Student: The target is a WYL domain-containing protein from Pseudomonadota.

Target sequence: MTAQLPCGAQDLLEAAIVQKRRLNLVCLNQADQQINYQHILPLDVFSREGVEWLSFMYADDHGGIRRVDINTAKILSFQAVDNRQPILQYQCS

Starting binder: SSARNALAELFLDLLAHIDDITDEILDKFLDGMKQFLKNMTEEEIRQYFRSYIDVAPEAGMSPKSVRRFRRRFRKVIKEILKEKEEEENQ

Computed backbone of the complex, before any changes:
Amino acid sequence: MTAQLPCGAQDLLEAAIVQKRRLNLVCLNQADQQINYQHILPLDVFSREGVEWLSFMYADDHGGIRRVDINTAKILSFQAVDNRQPILQYQCS
Amino acid sequence: SSARNALAELFLDLLAHIDDITDEILDKFLDGMKQFLKNMTEEEIRQYFRSYIDVAPEAGMSPKSVRRFRRRFRKVIKEILKEKEEEENQ
């Protein structure tokens, strides 16, 4: 069974990084609980030891800036916050 | 609060564009940040300065952009703090 990012989402994440577009991101944590990150700034998509990661920043509830790396296999959806063309969105199901 | 969230969002927008913007556009971003910061206490302003000054390198900005941002951001912070000191002395 292949643990890859389904539905071609890697190219969309790379496009968001190059186009510098903010995203609303939905993913699963290690306990398979849904986490919503709003208005993230995607920074990089990279592979390490066969695992693909997305690195991003977001503003927390206290006005701080946080940087997070997540396994892209845990991503459920994302969409650009802005309305620029081309439309950028992804839903894995 | 609303002001703190607006400041963080403005800062993320700045990070997204810092390698590609002109000095004029950078000054507009910094003026926007100044409008939020001037309504905060001196202690809060210093806290935001410390937390934001180190985020730019983590966002992958070029070394030139990091130096430009740090220099101009320090200048804005000094201006705000000086203005608050002058207001207290009146």

No binder here has been made or tested, so all structures and binding effects are predictions.

The binder's Leu12, in helix 1, rests against target Arg22, Tyr58, Ala59 and Ile65. Can I order leucine 12 to serine without worrying about losing binding?

Tutor: No, predicted binding drops sharply, and no reliable pose emerges. Small, polar serine probably cannot fill this largely hydrophobic patch.

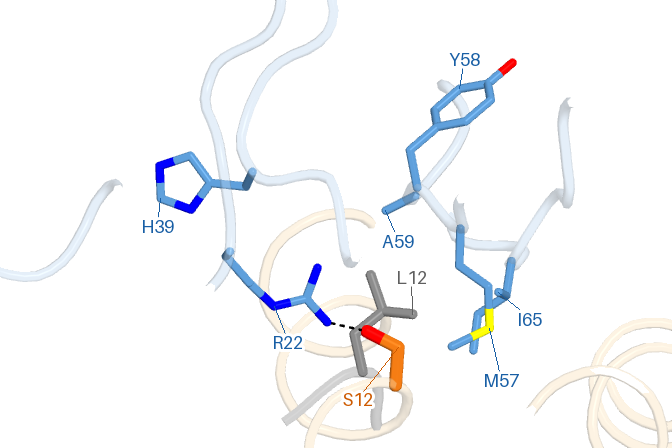
Leucine 12 to serine near target Arg22, Tyr58 and Ile65, with the old side chain gray, the new one orange and target residues blue. Here and below, any dashes link polar atoms that lie close in one sampled model; the description keeps to bonds found in a majority of the models.

Student: What comes of alanine 8 to leucine, leucine 15 to alanine and alanine 59 to glutamine? Respectively, they touch target Gly63, graze Leu41 and Met57, and contact Met57.

Tutor: A large predicted reduction, with no dependable pose. Either alanine's replacement may crowd the interface, but the effects cannot be separated.

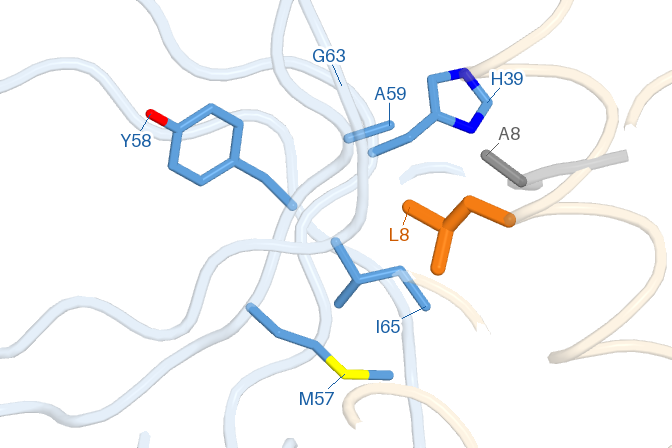
Alanine 8 to leucine near target Ala59, Gly63 and Ile65.

Student: Asp13 forms a salt bridge with target Arg22, while Tyr52, in helix 3, hydrogen-bonds to the target's Gly63 backbone and lies against Ile65. Which way does binding go with aspartate 13 to tryptophan and tyrosine 52 to asparagine?

Tutor: Steeply downward in the prediction, leaving the pose uncertain. Losing the charge pair or the aromatic ring could each be responsible.

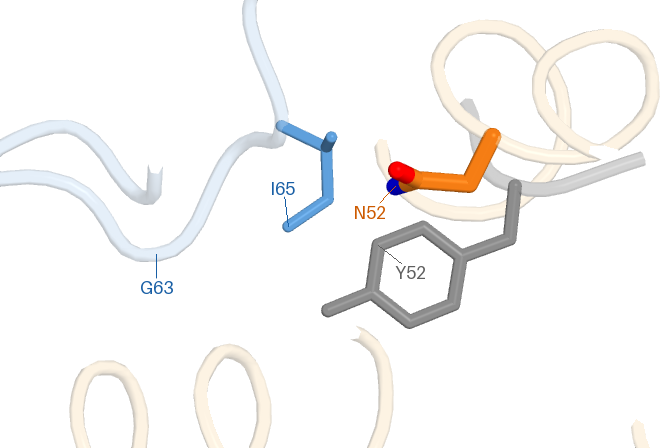
Tyrosine 52 to asparagine near target Gly63 and Ile65.

Student: Glu9 also pairs with target Arg22, and Glu58's backbone hydrogen-bonds to target Arg67. Do glutamate 9 to glutamine and glutamate 58 to arginine give better affinity?

Tutor: Yes, predicted affinity is better, making this the current lead. Gln9 hydrogen-bonds to target Arg22 through side chain and backbone, Arg58 keeps the backbone bond, and binder His17 gains contact with target Lys20. Shedding negative charge may suit the target's acidic Asp60 and Asp61, though neither substitution can be credited alone.

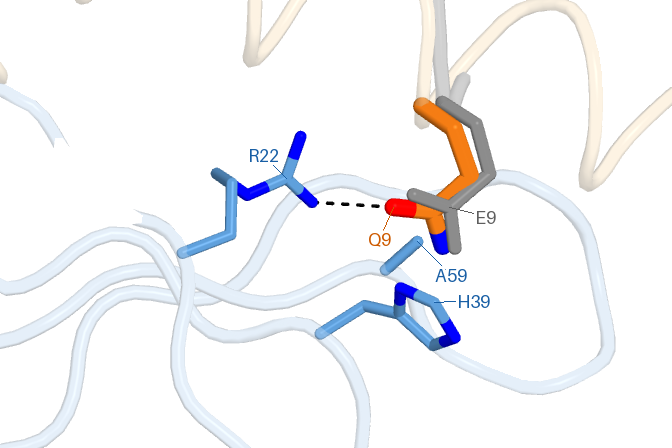
Glutamate 9 to glutamine near target Arg22, His39 and Ala59.

Student: Suppose the current lead acquires leucine 12 to phenylalanine and tyrosine 48 to tryptophan. Leu12 occupies its hydrophobic patch, and Tyr48 hydrogen-bonds to the target's His62 backbone. Where would binding move?

Tutor: Far downward, most likely. Phe12 keeps the same neighbors, but Trp48 loses the bond and only brushes target Gly63. Binder Asp20's salt bridge to target Lys20 also disappears, so the bulkier rings may shift the fit.

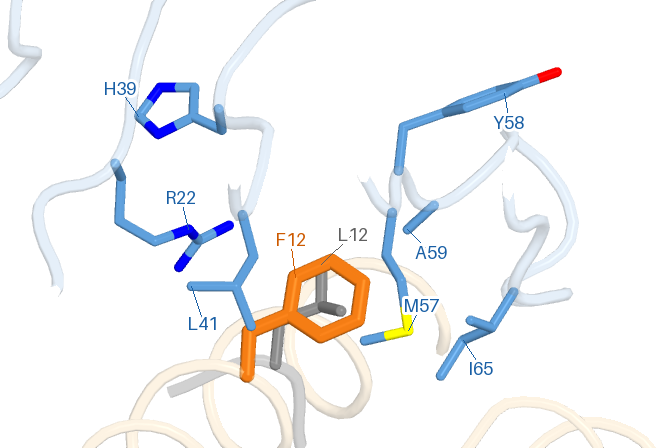
Leucine 12 to phenylalanine near target Leu41, Met57 and Ile65.

Student: Is tyrosine 48 to lysine alone, at that same contact with target His62, going to bind worse?

Tutor: No, it is predicted to bind far better and becomes the current lead. Lys48 keeps the backbone bond and lies against target Gly63. Binder Ser1 gains a backbone bond with target Asp61, and binder Asn5 bonds to the target's Ala59 and Asp60 backbones. A flexible, positive side chain probably lets this acidic turn settle closer.

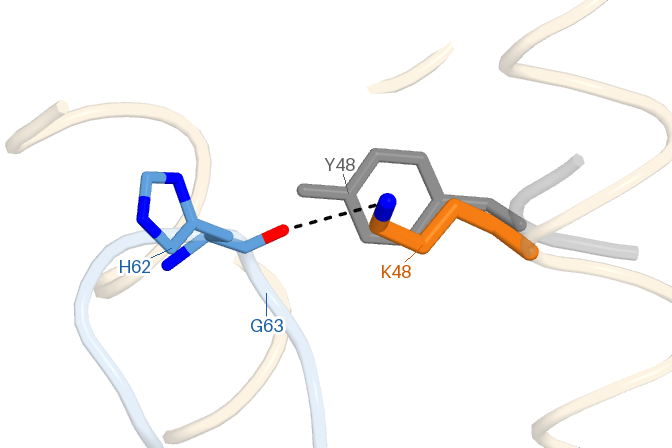
Tyrosine 48 to lysine near target His62 and Gly63.

Student: Can I safely order serine 1 to arginine with glutamine 9 to tyrosine? Ser1 bonds to target Asp61, while Gln9 bonds to target Arg22 and touches His39 and Ala59.

Tutor: No, binding likely falls a long way. Arg1 finds no lasting partner, Tyr9 lacks the side-chain bond to target Arg22, and binder Asn5 loses its bonds. The start of helix 1 seems to loosen.

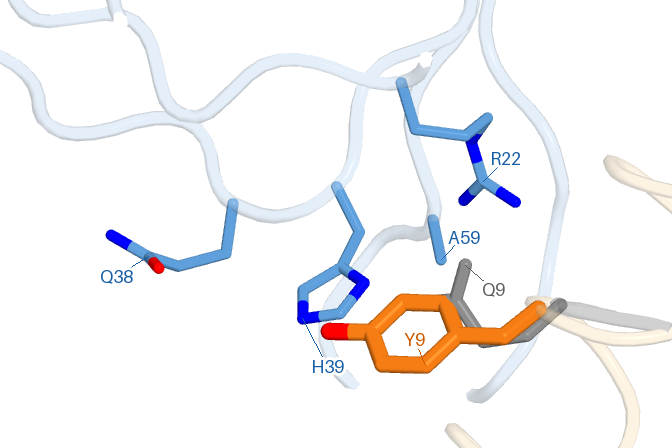
Glutamine 9 to tyrosine near target Arg22, His39 and Ala59.

Student: Phe11 and Leu12 both touch target Ile65. What is the outcome of phenylalanine 11 to isoleucine with leucine 12 to valine?

Tutor: A predicted reduction. Both still reach target Ile65, but Val12 trades target Tyr58 and Ala59 for Leu41, and binder Ser1 and Lys48 lose their bonds. Smaller side chains may seat the helix differently.

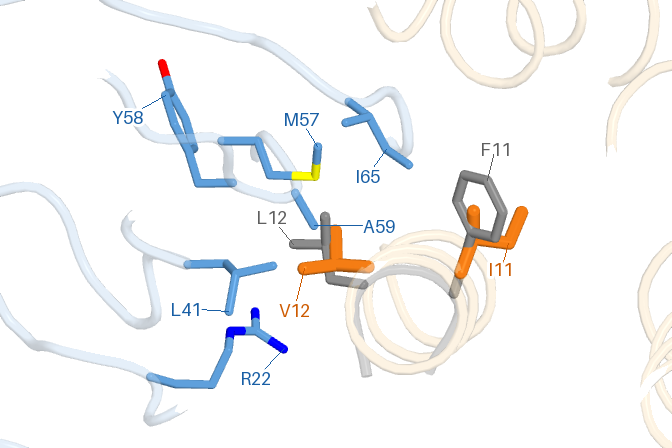
Phenylalanine 11 to isoleucine and leucine 12 to valine near target Leu41, Met57 and Ile65.

Student: Gln9 bonds to target Arg22, and Ala16 touches target Leu41. Which direction does binding take with glutamine 9 to tyrosine and alanine 16 to asparagine?

Tutor: Sharply downward, as modelled. Asn16 gains hydrogen bonds with target Lys20, but Tyr9 makes none to Arg22, and binder Ser1 and Asn5 lose theirs. Tyrosine is a suspect in both mutants carrying it, though neither isolates it.

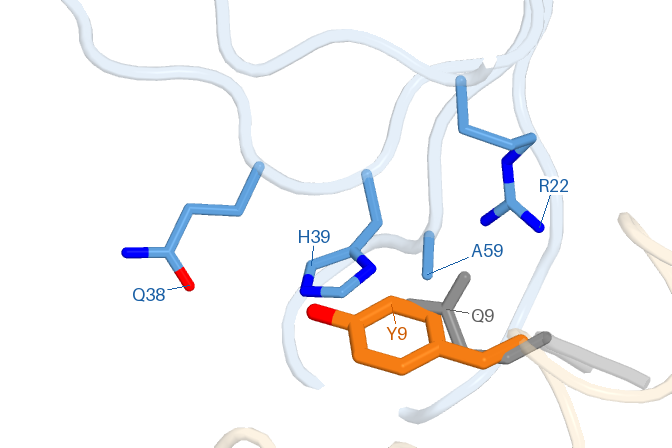
Glutamine 9 to tyrosine near target Arg22, Gln38 and His39.

Student: Do arginine 4 to glycine, asparagine 5 to histidine and serine 51 to glycine improve affinity? Arg4 touches target His62, Asn5 bonds to target Ala59 and Asp60, and Ser51 has no stable contact.

Tutor: No, predicted affinity is poorer. Gly4 bonds backbone to backbone with target Gly63, His5 keeps the bond to Asp60, and Gly51 stays unengaged. Losing arginine's contact and charge beside the acidic turn may matter.

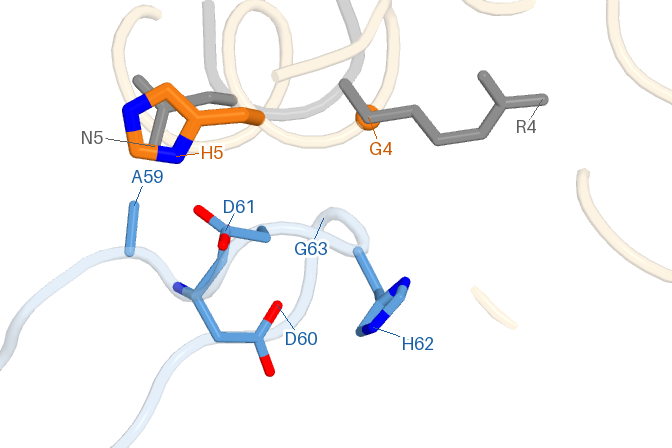
Arginine 4 to glycine and asparagine 5 to histidine near target Asp60, His62 and Gly63.

Student: Leu12 fills its patch, His17 touches target Lys20, and Lys48 bonds to target His62. Where would leucine 12 to alanine, histidine 17 to methionine and lysine 48 to tyrosine move binding?

Tutor: Far downward, most likely, with no trustworthy pose. This undoes the favorable lysine, and alanine probably leaves the patch underfilled.

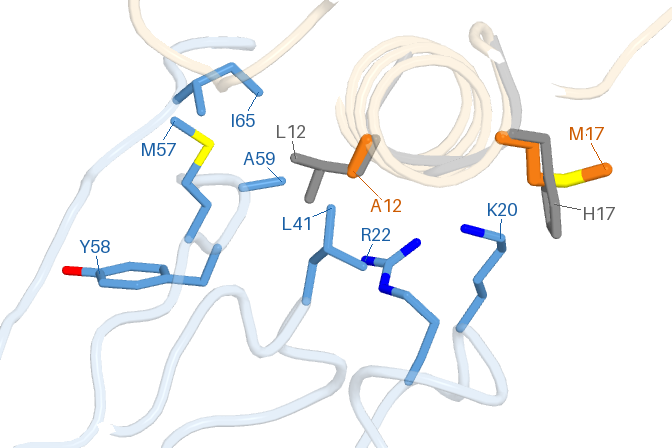
Leucine 12 to alanine and histidine 17 to methionine, laid onto the earlier design's pose, near target Lys20, Arg22 and Ile65.

Student: Will histidine 17 to glutamate, tyrosine 52 to serine and valine 55 to leucine bind worse? Respectively, they contact target Lys20, Gly63 and Ile65, and Met57 and Ile65.

Tutor: Yes, far worse by prediction, with the pose unresolved. Serine probably cannot match tyrosine's reach, though the other substitutions may contribute.

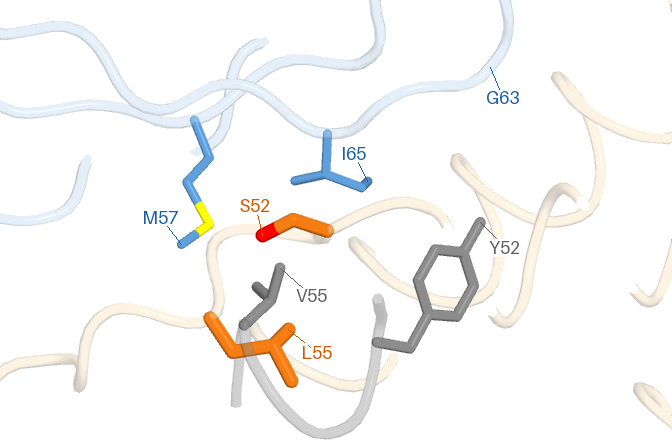
Tyrosine 52 to serine and valine 55 to leucine near target Met57, Gly63 and Ile65.

Student: Can I order asparagine 5 to histidine alone, given Asn5's bonds to target Ala59 and Asp60?

Tutor: Yes, predicted binding holds steady, and the current lead stays. His5 keeps the bond to target Asp60 and rests against Ala59. That points to the glycines in the earlier triple mutant's loss.

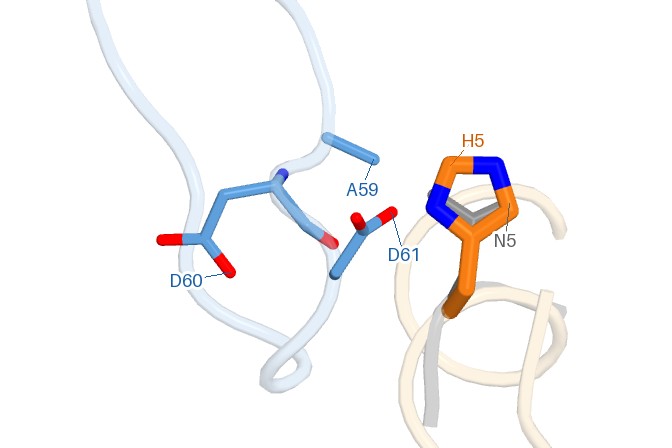
Asparagine 5 to histidine near target Ala59, Asp60 and Asp61.

Student: What about replacing those same bonds through asparagine 5 to tryptophan?

Tutor: No meaningful shift is predicted, so it is not kept. Trp5 gives up both bonds and leans on target His39. The ring may compensate, or the bonds may contribute little.

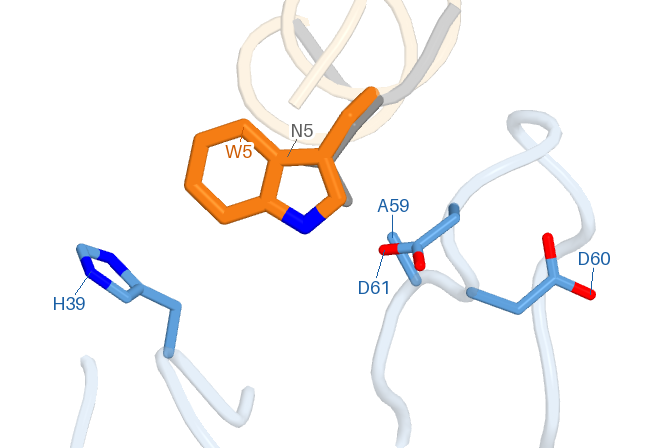
Asparagine 5 to tryptophan near target His39, Ala59 and Asp60.

Student: Which direction follows serine 1 to histidine, histidine 17 to glutamate and tyrosine 52 to leucine? Their target partners are Asp61, Lys20, and Gly63 with Ile65, respectively.

Tutor: Strongly downward in the model. His1 touches target Asp61 without the bond, Glu17 only skims Lys20, and Leu52 has no persistent contact. Binder Lys48 loses its bond too, suggesting that Tyr52 helps anchor helix 3.

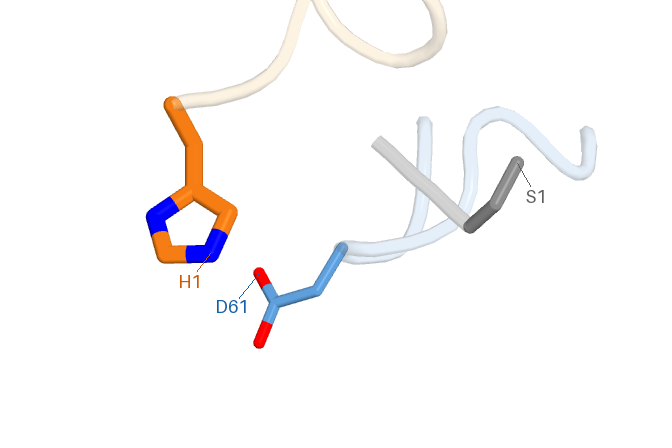
Serine 1 to histidine near target Asp61, with the old binder laid onto the new pose.

Student: Leu12 and Val55 both contact target Met57 and Ile65, and Asp20 pairs with target Lys20. Do leucine 12 to tyrosine, aspartate 20 to arginine and valine 55 to alanine raise affinity?

Tutor: No, predicted affinity is much poorer, without a credible pose. Crowding at 12, charge repulsion at 20 or a gap at 55 could each explain it.

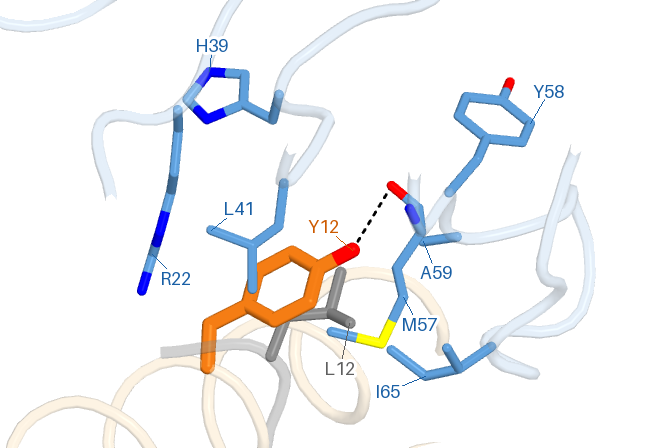
Leucine 12 to tyrosine near target Arg22, Met57 and Ile65.

Student: Ala16 touches target Leu41, Ser51 has no stable partner, and Arg58 now only grazes target Met57 and Arg67. Where would alanine 16 to threonine, serine 51 to glycine and arginine 58 to glutamate move binding?

Tutor: Upward, most likely, making this the current lead. Thr16 rests against target Arg22, binder Leu15 settles onto target Leu41, Gly51 stays unengaged, and Glu58 remains peripheral. Snugger packing may help, as may glutamate near target Arg67, but no substitution is isolated.

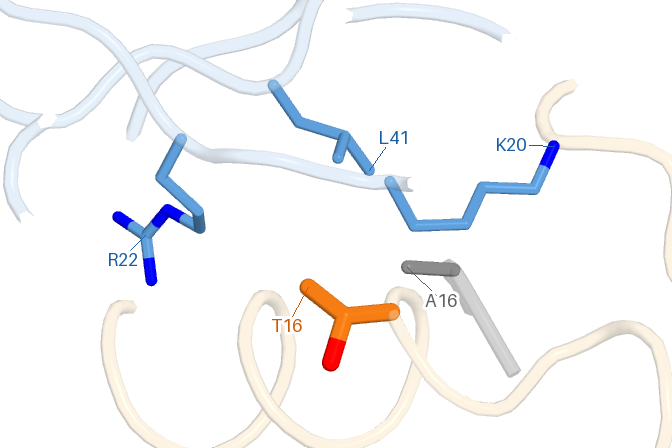
Alanine 16 to threonine near target Lys20, Arg22 and Leu41.

Student: Which design is best overall?

Tutor: That last one, predicted to bind far better than the start, with a confidently modelled interface. It carries Gln9, Thr16, Lys48 and Gly51, with position 58 back to glutamate.

Final binder: SSARNALAQLFLDLLTHIDDITDEILDKFLDGMKQFLKNMTEEEIRQKFRGYIDVAPEAGMSPKSVRRFRRRFRKVIKEILKEKEEEENQ

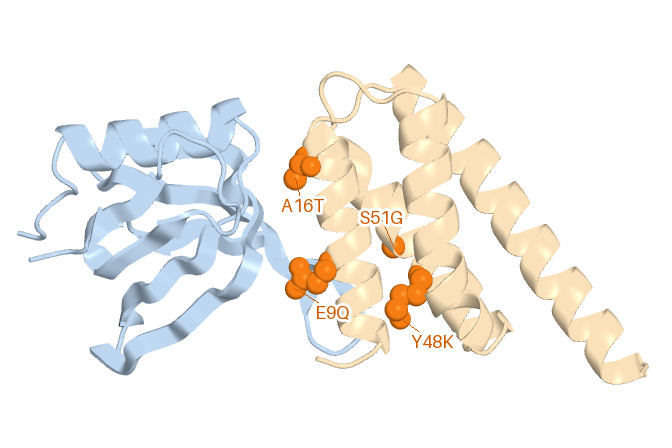
The final complex, with the target pale blue, the binder pale orange and side chains differing from the start as orange spheres.

Student: What does this target want from a binder?

Tutor: The predictions favor a closely fitted hydrophobic center, with binder Leu12, Phe11, Leu15 and Val55 covering the target surface around Leu41, Met57 and Ile65. Every mutant replacing Leu12, with something smaller or larger, fares worse.

At the target's turn from Asp60 to Gly63, they favor flexible, positive Lys48, the clearest single gain, and Tyr52, which combines a ring with a hydrogen-bonding hydroxyl. Around target Arg22, they favor polar Gln9, acidic Asp13 and compact Thr16. Binder position 5 tolerates histidine or tryptophan.

They argue against shrinking Tyr52, placing tyrosine at 9 or putting aromatic rings at 48, although most of these warnings rest on mutants with several substitutions.